# Tuning a minibinder against a STAS domain

The starting design is a helical minibinder of 92 residues, which lays its second and third helices against a STAS domain-containing protein from Gammaproteobacteria.

Target sequence: MSVESKLSTDNTTLVISVKGVFDFNLLNEFRRAYSVENMKVEKVIVDMRNTTAIDSSALGMLLNMNRYLEKFGVEIFIENSNEDVKGVFDITHFNKIFTIE

Starting design: SDEEEIEEEIKKKIKQFKKLISQARKGLKRGDEENVEKLVKKLLEIFWDVVELAEEVEDGEELYELLQEINNELEEILKELLRNYRRRRARQ

Computed backbone of the complex, before any changes:
């Protein structure tokens, strides 16, 4: 399991890709992916197409990322989550915080 | 010291967390899933507060072991809540 980040070619979007189980073991990798000193992107996408599962600690990581990024005025999207992960977002009401697609 | 204040705040948050976990477990046994969902939201907020506080102390790695223990308790609640949610959707 891993976290990778990549800027779009026009530098407007930071894509953070989570591979495997999104849990507490990824805390430092995930935080490093979005903790950019001079964030200038317009949006951040958490791409979950290769994410197999999410746990409660990862939900907290997403909330912390949102809190950190608020000062930069960045829109945050969660994309390509599977049915199990979507169920977690439904019961925790994450759609009220993030745009989930 | 600032570390001592932070450690004391962490203890308070963990105590609150465990109290709410107990309430959530009772809610699950009663089938009071709406209340358990509200408790899960509060538990996530407290969990993250502890993570942020842990980042401010030198012995953060030892604190990650505590956080894993806390996470396991919350994850048990969440899995049961998710299981019940799936059963409701299957009936509809």
């Amino acid at each position: 399991m891993s976290v990778e980040s990549k800027l779009s070619t026009d530098n407007t979007t930071l894509v953070i890709s989570v591979k495997g189980v999104f849990d507490f073991n990824l805390l430092n990798e995930f935080r490093r992916a979005y903790s950019v000193e001079n964030m200038k992107v317009e949006k951040v996408i958490v791409d979950m197409r290769n994410t197999t599962a999410i746990d409660s600690s990862a939900l907290g990581m997403l909330l912390n990322m949102n809190r950190y990024l608020e000062k930069f005025g960045v829109e945050i999207f969660i994309e390509n989550s599977n049915e199990d992960v979507k169920g977690v977002f439904d019961i925790t009401h994450f759609n009220k915080i993030f745009t989930i697609e | 010291s600032d570390e001592e204040e932070i450690e004391e705040e962490i203890k308070k948050k963990i105590k609150q967390f465990k109290k709410l976990i107990s309430q959530a477990r009772k809610g699950l046994k009663r089938g009071d899933e709406e209340n358990v969902e509200k408790l899960v939201k509060k538990l996530l907020e407290i969990f993250w507060d502890v993570v942020e506080l842990a980042e401010e102390v030198e012995d953060g790695e030892e604190l990650y072991e505590l956080l894993q223990e806390i996470n396991n308790e919350l994850e048990e609640i969440l899995k049961e809540l998710l299981r019940n949610y799936r059963r409701r959707r299957a009936r509809q």

Helix 2 runs along the target's S56 to R67 and reaches its L27 and R31. Helix 3 stretches from target F24, past target D55 and S56, to the patch around target I91. Residues not marked as the target's belong to the binder. All structures and binding changes here are computed predictions, not measurements.

1. True or false: V40A with W48A weakens binding? False, predicted binding becomes far stronger, and this candidate becomes the baseline. On helix 2, W48 lay against target L27, G60, M61 and N64. Alanine sits on target G60 and L63, with a backbone hydrogen bond to target N64. Position 40 gives up a faint touch on target T92. Less bulk may let the helix settle closer, though neither change is tested alone.

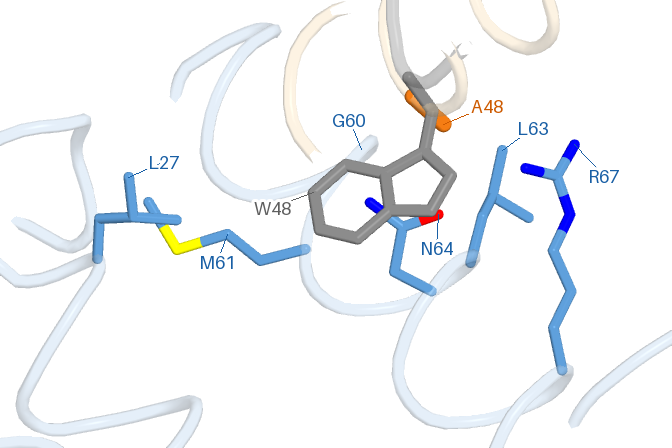
W48A near target G60, L63 and N64, with the old side chain gray, the new one orange and target residues blue. These views use one predicted model apiece and draw its polar contacts as dashes; a bond that most other predictions lack is treated as absent in the text.

2. Would the binder bind better or worse after D49T and Y85R? Neither, it is predicted to be similar, so the baseline stays. Position 49 trades a salt bridge with target R67 for a hydrogen bond. On helix 3, position 85 makes the opposite trade with target D90 and still rests on target I91. The exchanges may offset each other, or both may matter little.

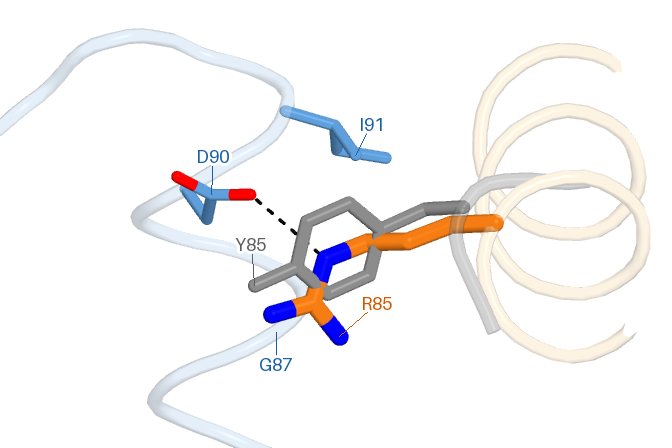
Y85R beside target G87, D90 and I91.

3. Is the candidate with N71Q and L81W better than the baseline, worse, or the same? Far worse, by prediction, and it is dropped. Glutamine keeps hydrogen bonds to target D55 and S56 but loses the one to the backbone of target S57. Tryptophan presses on target I91, which leucine only grazed, while Y85 loses packing against target G87 and D90. Either larger side chain could be unseating helix 3.

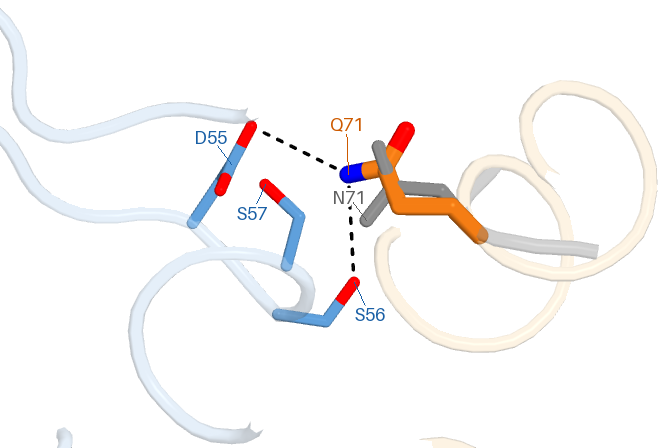
N71Q beside target D55, S56 and S57.

4. If we make E45D and L82D, do we lose affinity? Yes, predicted affinity falls, and the baseline stands. D45 gains a salt bridge with target R67, but D82 only skims target G87 and I91, where leucine rested. Putting a charge on this nonpolar patch plausibly costs more than the bridge returns.

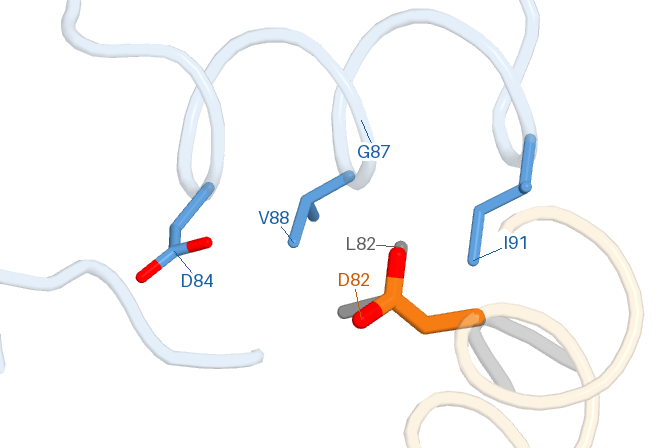
L82D among target D84, G87, V88 and I91.

5. How would F47D and E55I change the interaction? They likely wouldn't alter its predicted strength, and neither is kept. D47 largely lets go of target S56 and S57, and N71 loses hydrogen bonds there. I55 still leans on target R31 but cannot form a salt bridge. The contacts do not explain why these losses are tolerated.

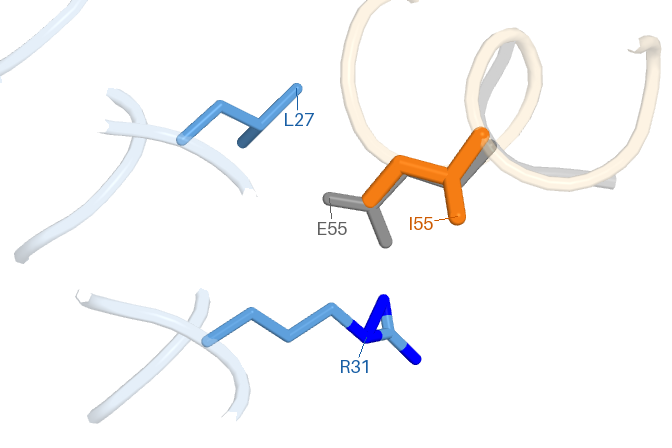
E55I beside target L27 and R31.

6. Do E45L and A48Q affect binding? They seem to: modelled binding weakens greatly, and both are discarded. Position 45 merely brushes target L63 before and after. Q48 adds contacts, hydrogen bonding to the target's N64, R67 and L63 backbone. Its bulk may nevertheless hold the helix away, although losing the charge at 45 could also contribute.

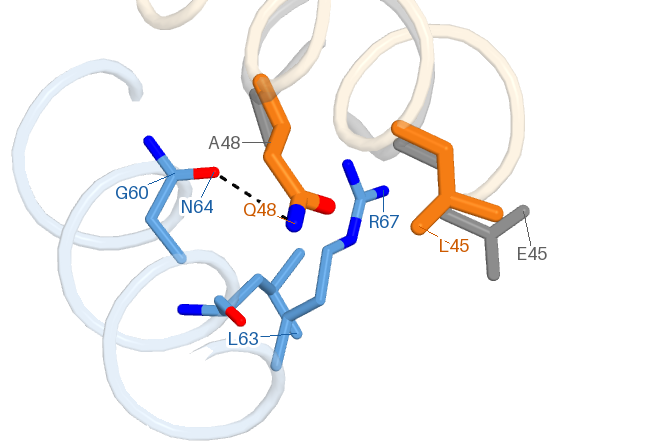
A48Q and E45L facing target G60, L63, N64 and R67.

7. True or false: E45Q with A48S makes a weaker binder? True, it is predicted to be weaker, so the baseline holds. Serine keeps alanine's packing and hydrogen bonds to the target's N64 and G60 backbone, while Q45 only grazes target L63 and R67. Burying a hydroxyl may not repay the cost of shedding its water, or the acid at 45 may be missed.

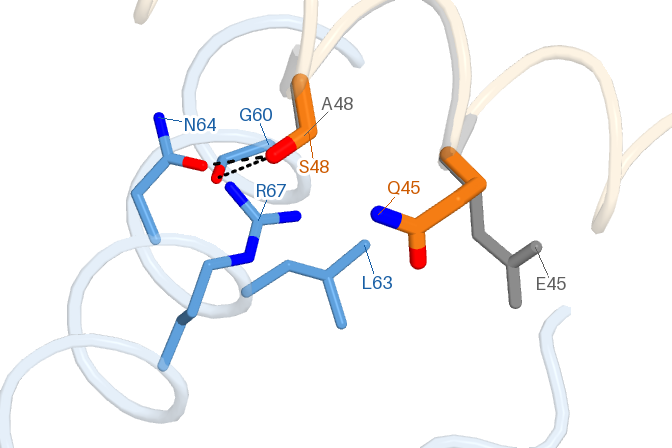
A48S and E45Q facing target G60, L63, N64 and R67.

8. Would binding be better or worse after K41S and E55D? Better, the prediction says, and this is the new baseline. S41 lightly touches target T92 and H93, where lysine had no lasting contact. The binder's shorter D55 keeps the salt bridge to target R31 without lying against it. Meanwhile E45 settles on target L63 and bridges to target R67, so a small shift of helix 2 may be behind the gain.

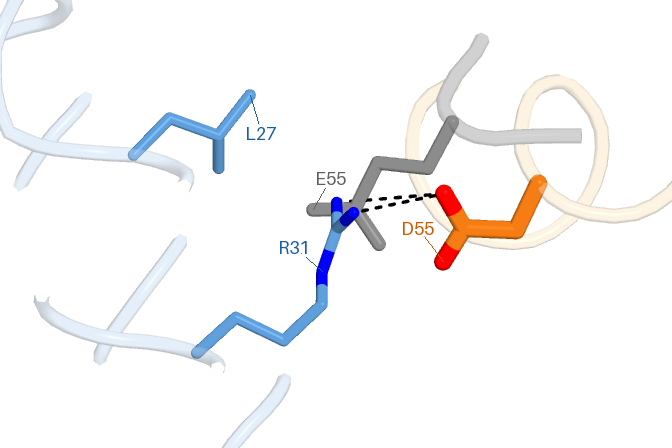
E55D beside target L27 and R31.

9. Is the candidate with F47L and E52D better, worse, or the same? About the same in predicted binding, and it is not adopted. Position 47 moves from target F24 and S57 to target S56. D52 rests against target N64 but gives up glutamate's hydrogen bond there and its salt bridge to target R67. Both positions appear tolerant, perhaps helped by new packing from A48 and V51.

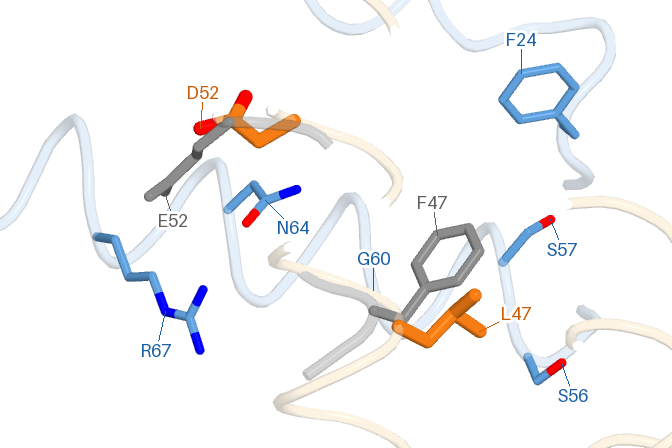
F47L and E52D with target F24, S56, S57, N64 and R67.

10. If we make E45N and D55E in the binder, do we lose affinity? Yes, computed affinity falls, so neither carries forward. N45 has only a hydrogen bond to target R67, losing the salt bridge and the packing on target L63. Restored E55 lies along target R31 again and keeps its bridge. The lost charge pair is a plausible cause, but the reversal at 55 may share the blame.

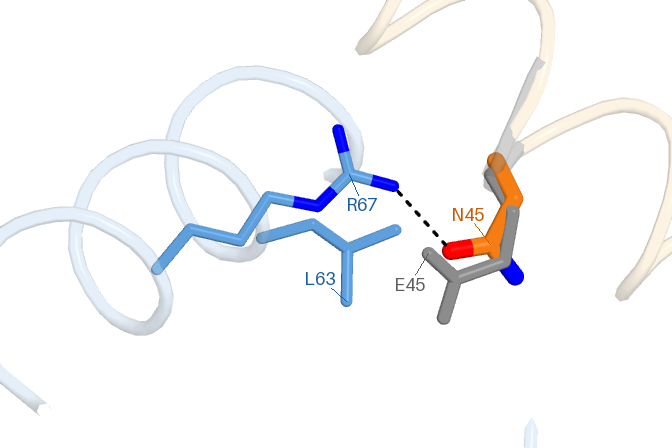
E45N beside target L63 and R67.

11. How would Y64L and R86M change the interaction? Its modelled strength hardly moves, and the baseline remains. Leucine covers target F24 as tyrosine did, suggesting that an aromatic ring is optional here. Methionine forfeits the salt bridge to target D84, which may contribute little at this end of the interface.

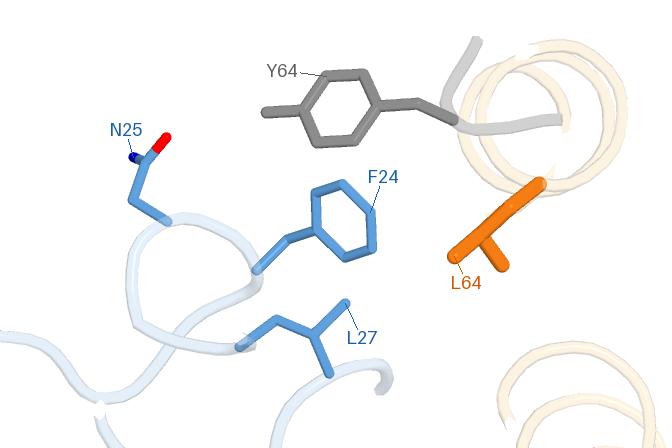
Y64L near target F24, N25 and L27.

12. Do E52S and L82S affect how the binder holds the target? They seem to: predicted binding weakens, and the pair is set aside. S52 loses the polar links to target N64 and R67, while S82 withdraws from the patch of target G87, V88 and I91. Since candidate 9 tolerates losing those links at 52, the missing leucine is the likelier cause.

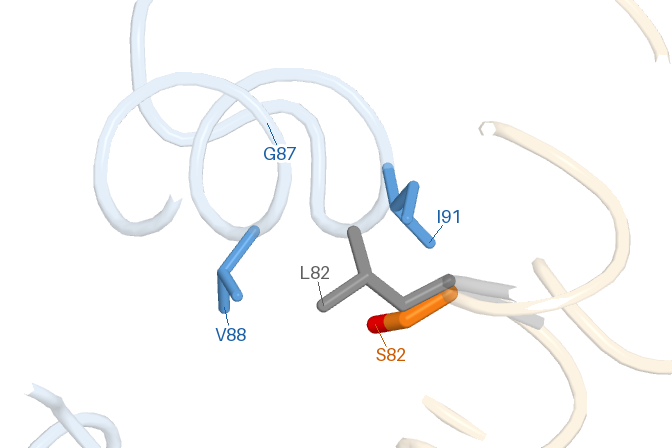
L82S beside target G87, V88 and I91.

13. True or false: E45V with L81Y weakens binding? True, it is expected to be far weaker, and the baseline is unchanged. Valine loses the salt bridge and backbone hydrogen bond to target R67, along with packing on target L63. Tyrosine leans on target I91. As in candidate 3, a large ring at 81 accompanies a steep fall, hinting at crowding, though each comes with another change.

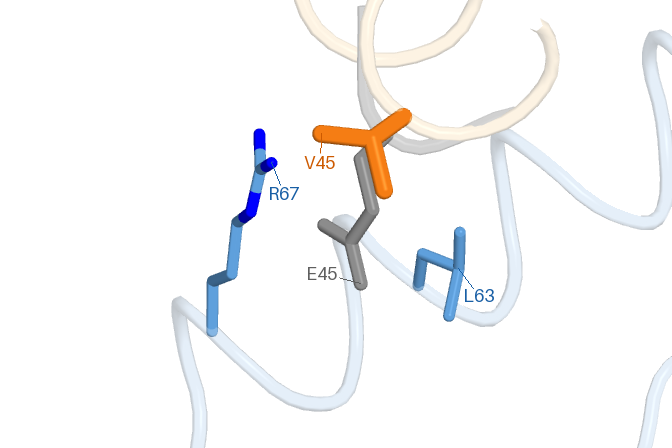
E45V beside target L63 and R67.

14. Would the binder do better or worse with F47I and E52R? Neither, binding is predicted to be similar, and we keep the baseline. I47 leaves target F24 and only skims target S56 and S57. R52 puts a positive charge near target R67, replacing a salt bridge. That looks unfavorable, and the contacts do not show why it costs so little, unless renewed packing by A48 and V51 compensates.

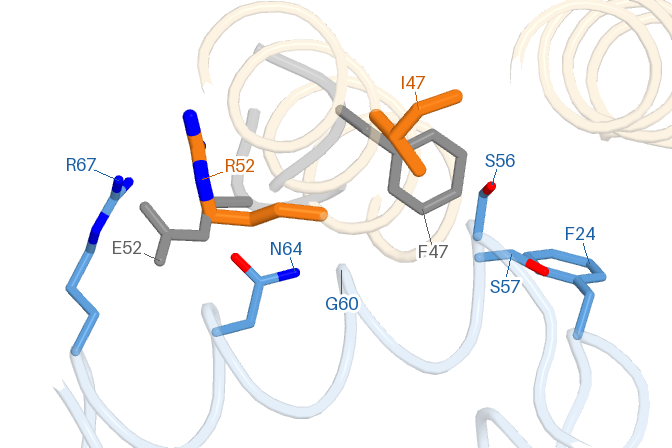
F47I and E52R with target F24, S56, S57, N64 and R67.

15. Is the candidate with E45M and Q68I better than the baseline, worse, or the same? Worse in predicted binding, so it is dropped. Methionine cannot pair with the charge of target R67 and scarcely reaches target L63. On helix 3, I68 loses glutamine's contact with target F24. Either loss could matter, though the result fits a preference for an acid at 45.

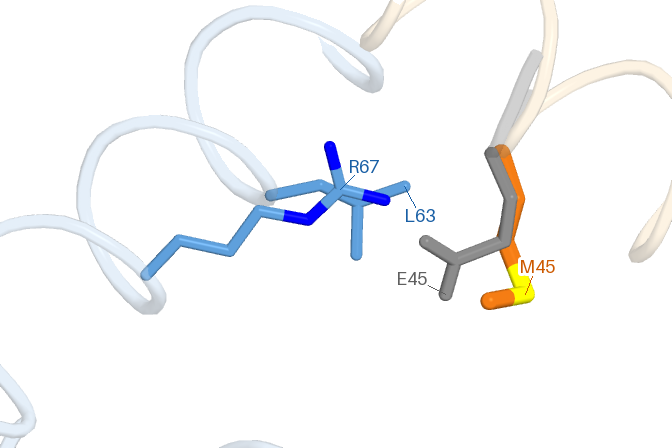
E45M beside target L63 and R67.

16. If we make V51L and E75T, do we lose affinity? No, we gain predicted affinity, and both changes enter the baseline. Valine touched target N64, whereas the longer leucine reaches target F24, L27, S57 and G60. Threonine keeps the hydrogen bonds to target S56 while removing a negative charge next to target D55. Better nonpolar filling and less repulsion could both contribute.

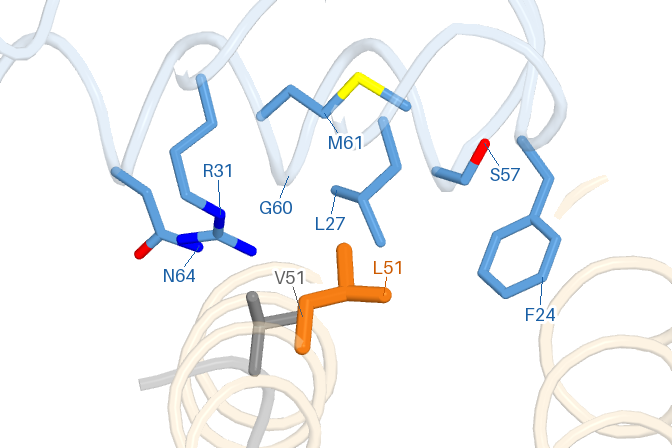
V51L among target F24, L27, S57, G60 and N64.

17. How would K38D and N71I change the interaction? They are predicted to weaken it, and neither is kept. D38 makes only a glancing contact with target H93, where lysine had no steady one. I71 rests on target F24 and S57 and retains its backbone hydrogen bond, but loses asparagine's side-chain bonds to target D55, S56 and S57. Nonpolar contact seems a poor substitute at this polar spot.

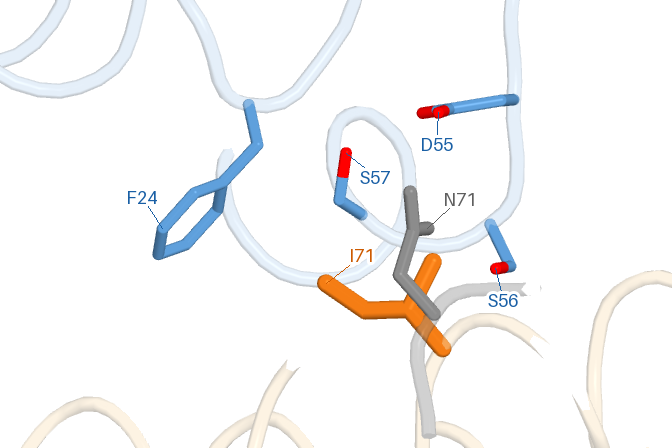
N71I beside target F24, D55, S56 and S57.

The best design overall is candidate 16, carrying V40A, K41S, W48A, V51L, E55D and E75T. It is predicted to bind far better than the start, and its interface is modelled with confidence.

Final design: SDEEEIEEEIKKKIKQFKKLISQARKGLKRGDEENVEKLASKLLEIFADVLELADEVEDGEELYELLQEINNELTEILKELLRNYRRRRARQ

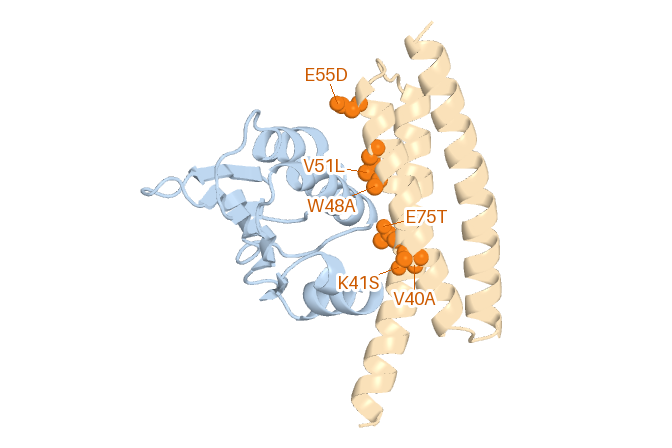
The final complex, with the target pale blue, the binder pale orange and side chains that differ from the start as orange spheres.

On helix 2, the predictions favor a small, nonpolar alanine at 48 against target G60 and L63, leucine at 51 toward target F24 and L27, and glutamate at 45 near target R67. Aspartate at binder position 55 pairs with target R31. Positions 47 and 52 tolerate varied chemistry.

On helix 3, they favor asparagine at 71 and uncharged threonine at 75 for hydrogen bonding around target S56, and leucine at 82 for the nonpolar patch near target G87. L44, L74 and L78 also rest on target S56, but are never varied.

Because the changes come in pairs, these single-position preferences are inferences. The predictions argue against bulky or polar residues at 48, large rings at 81, polar residues at 82, and replacing E45 or N71.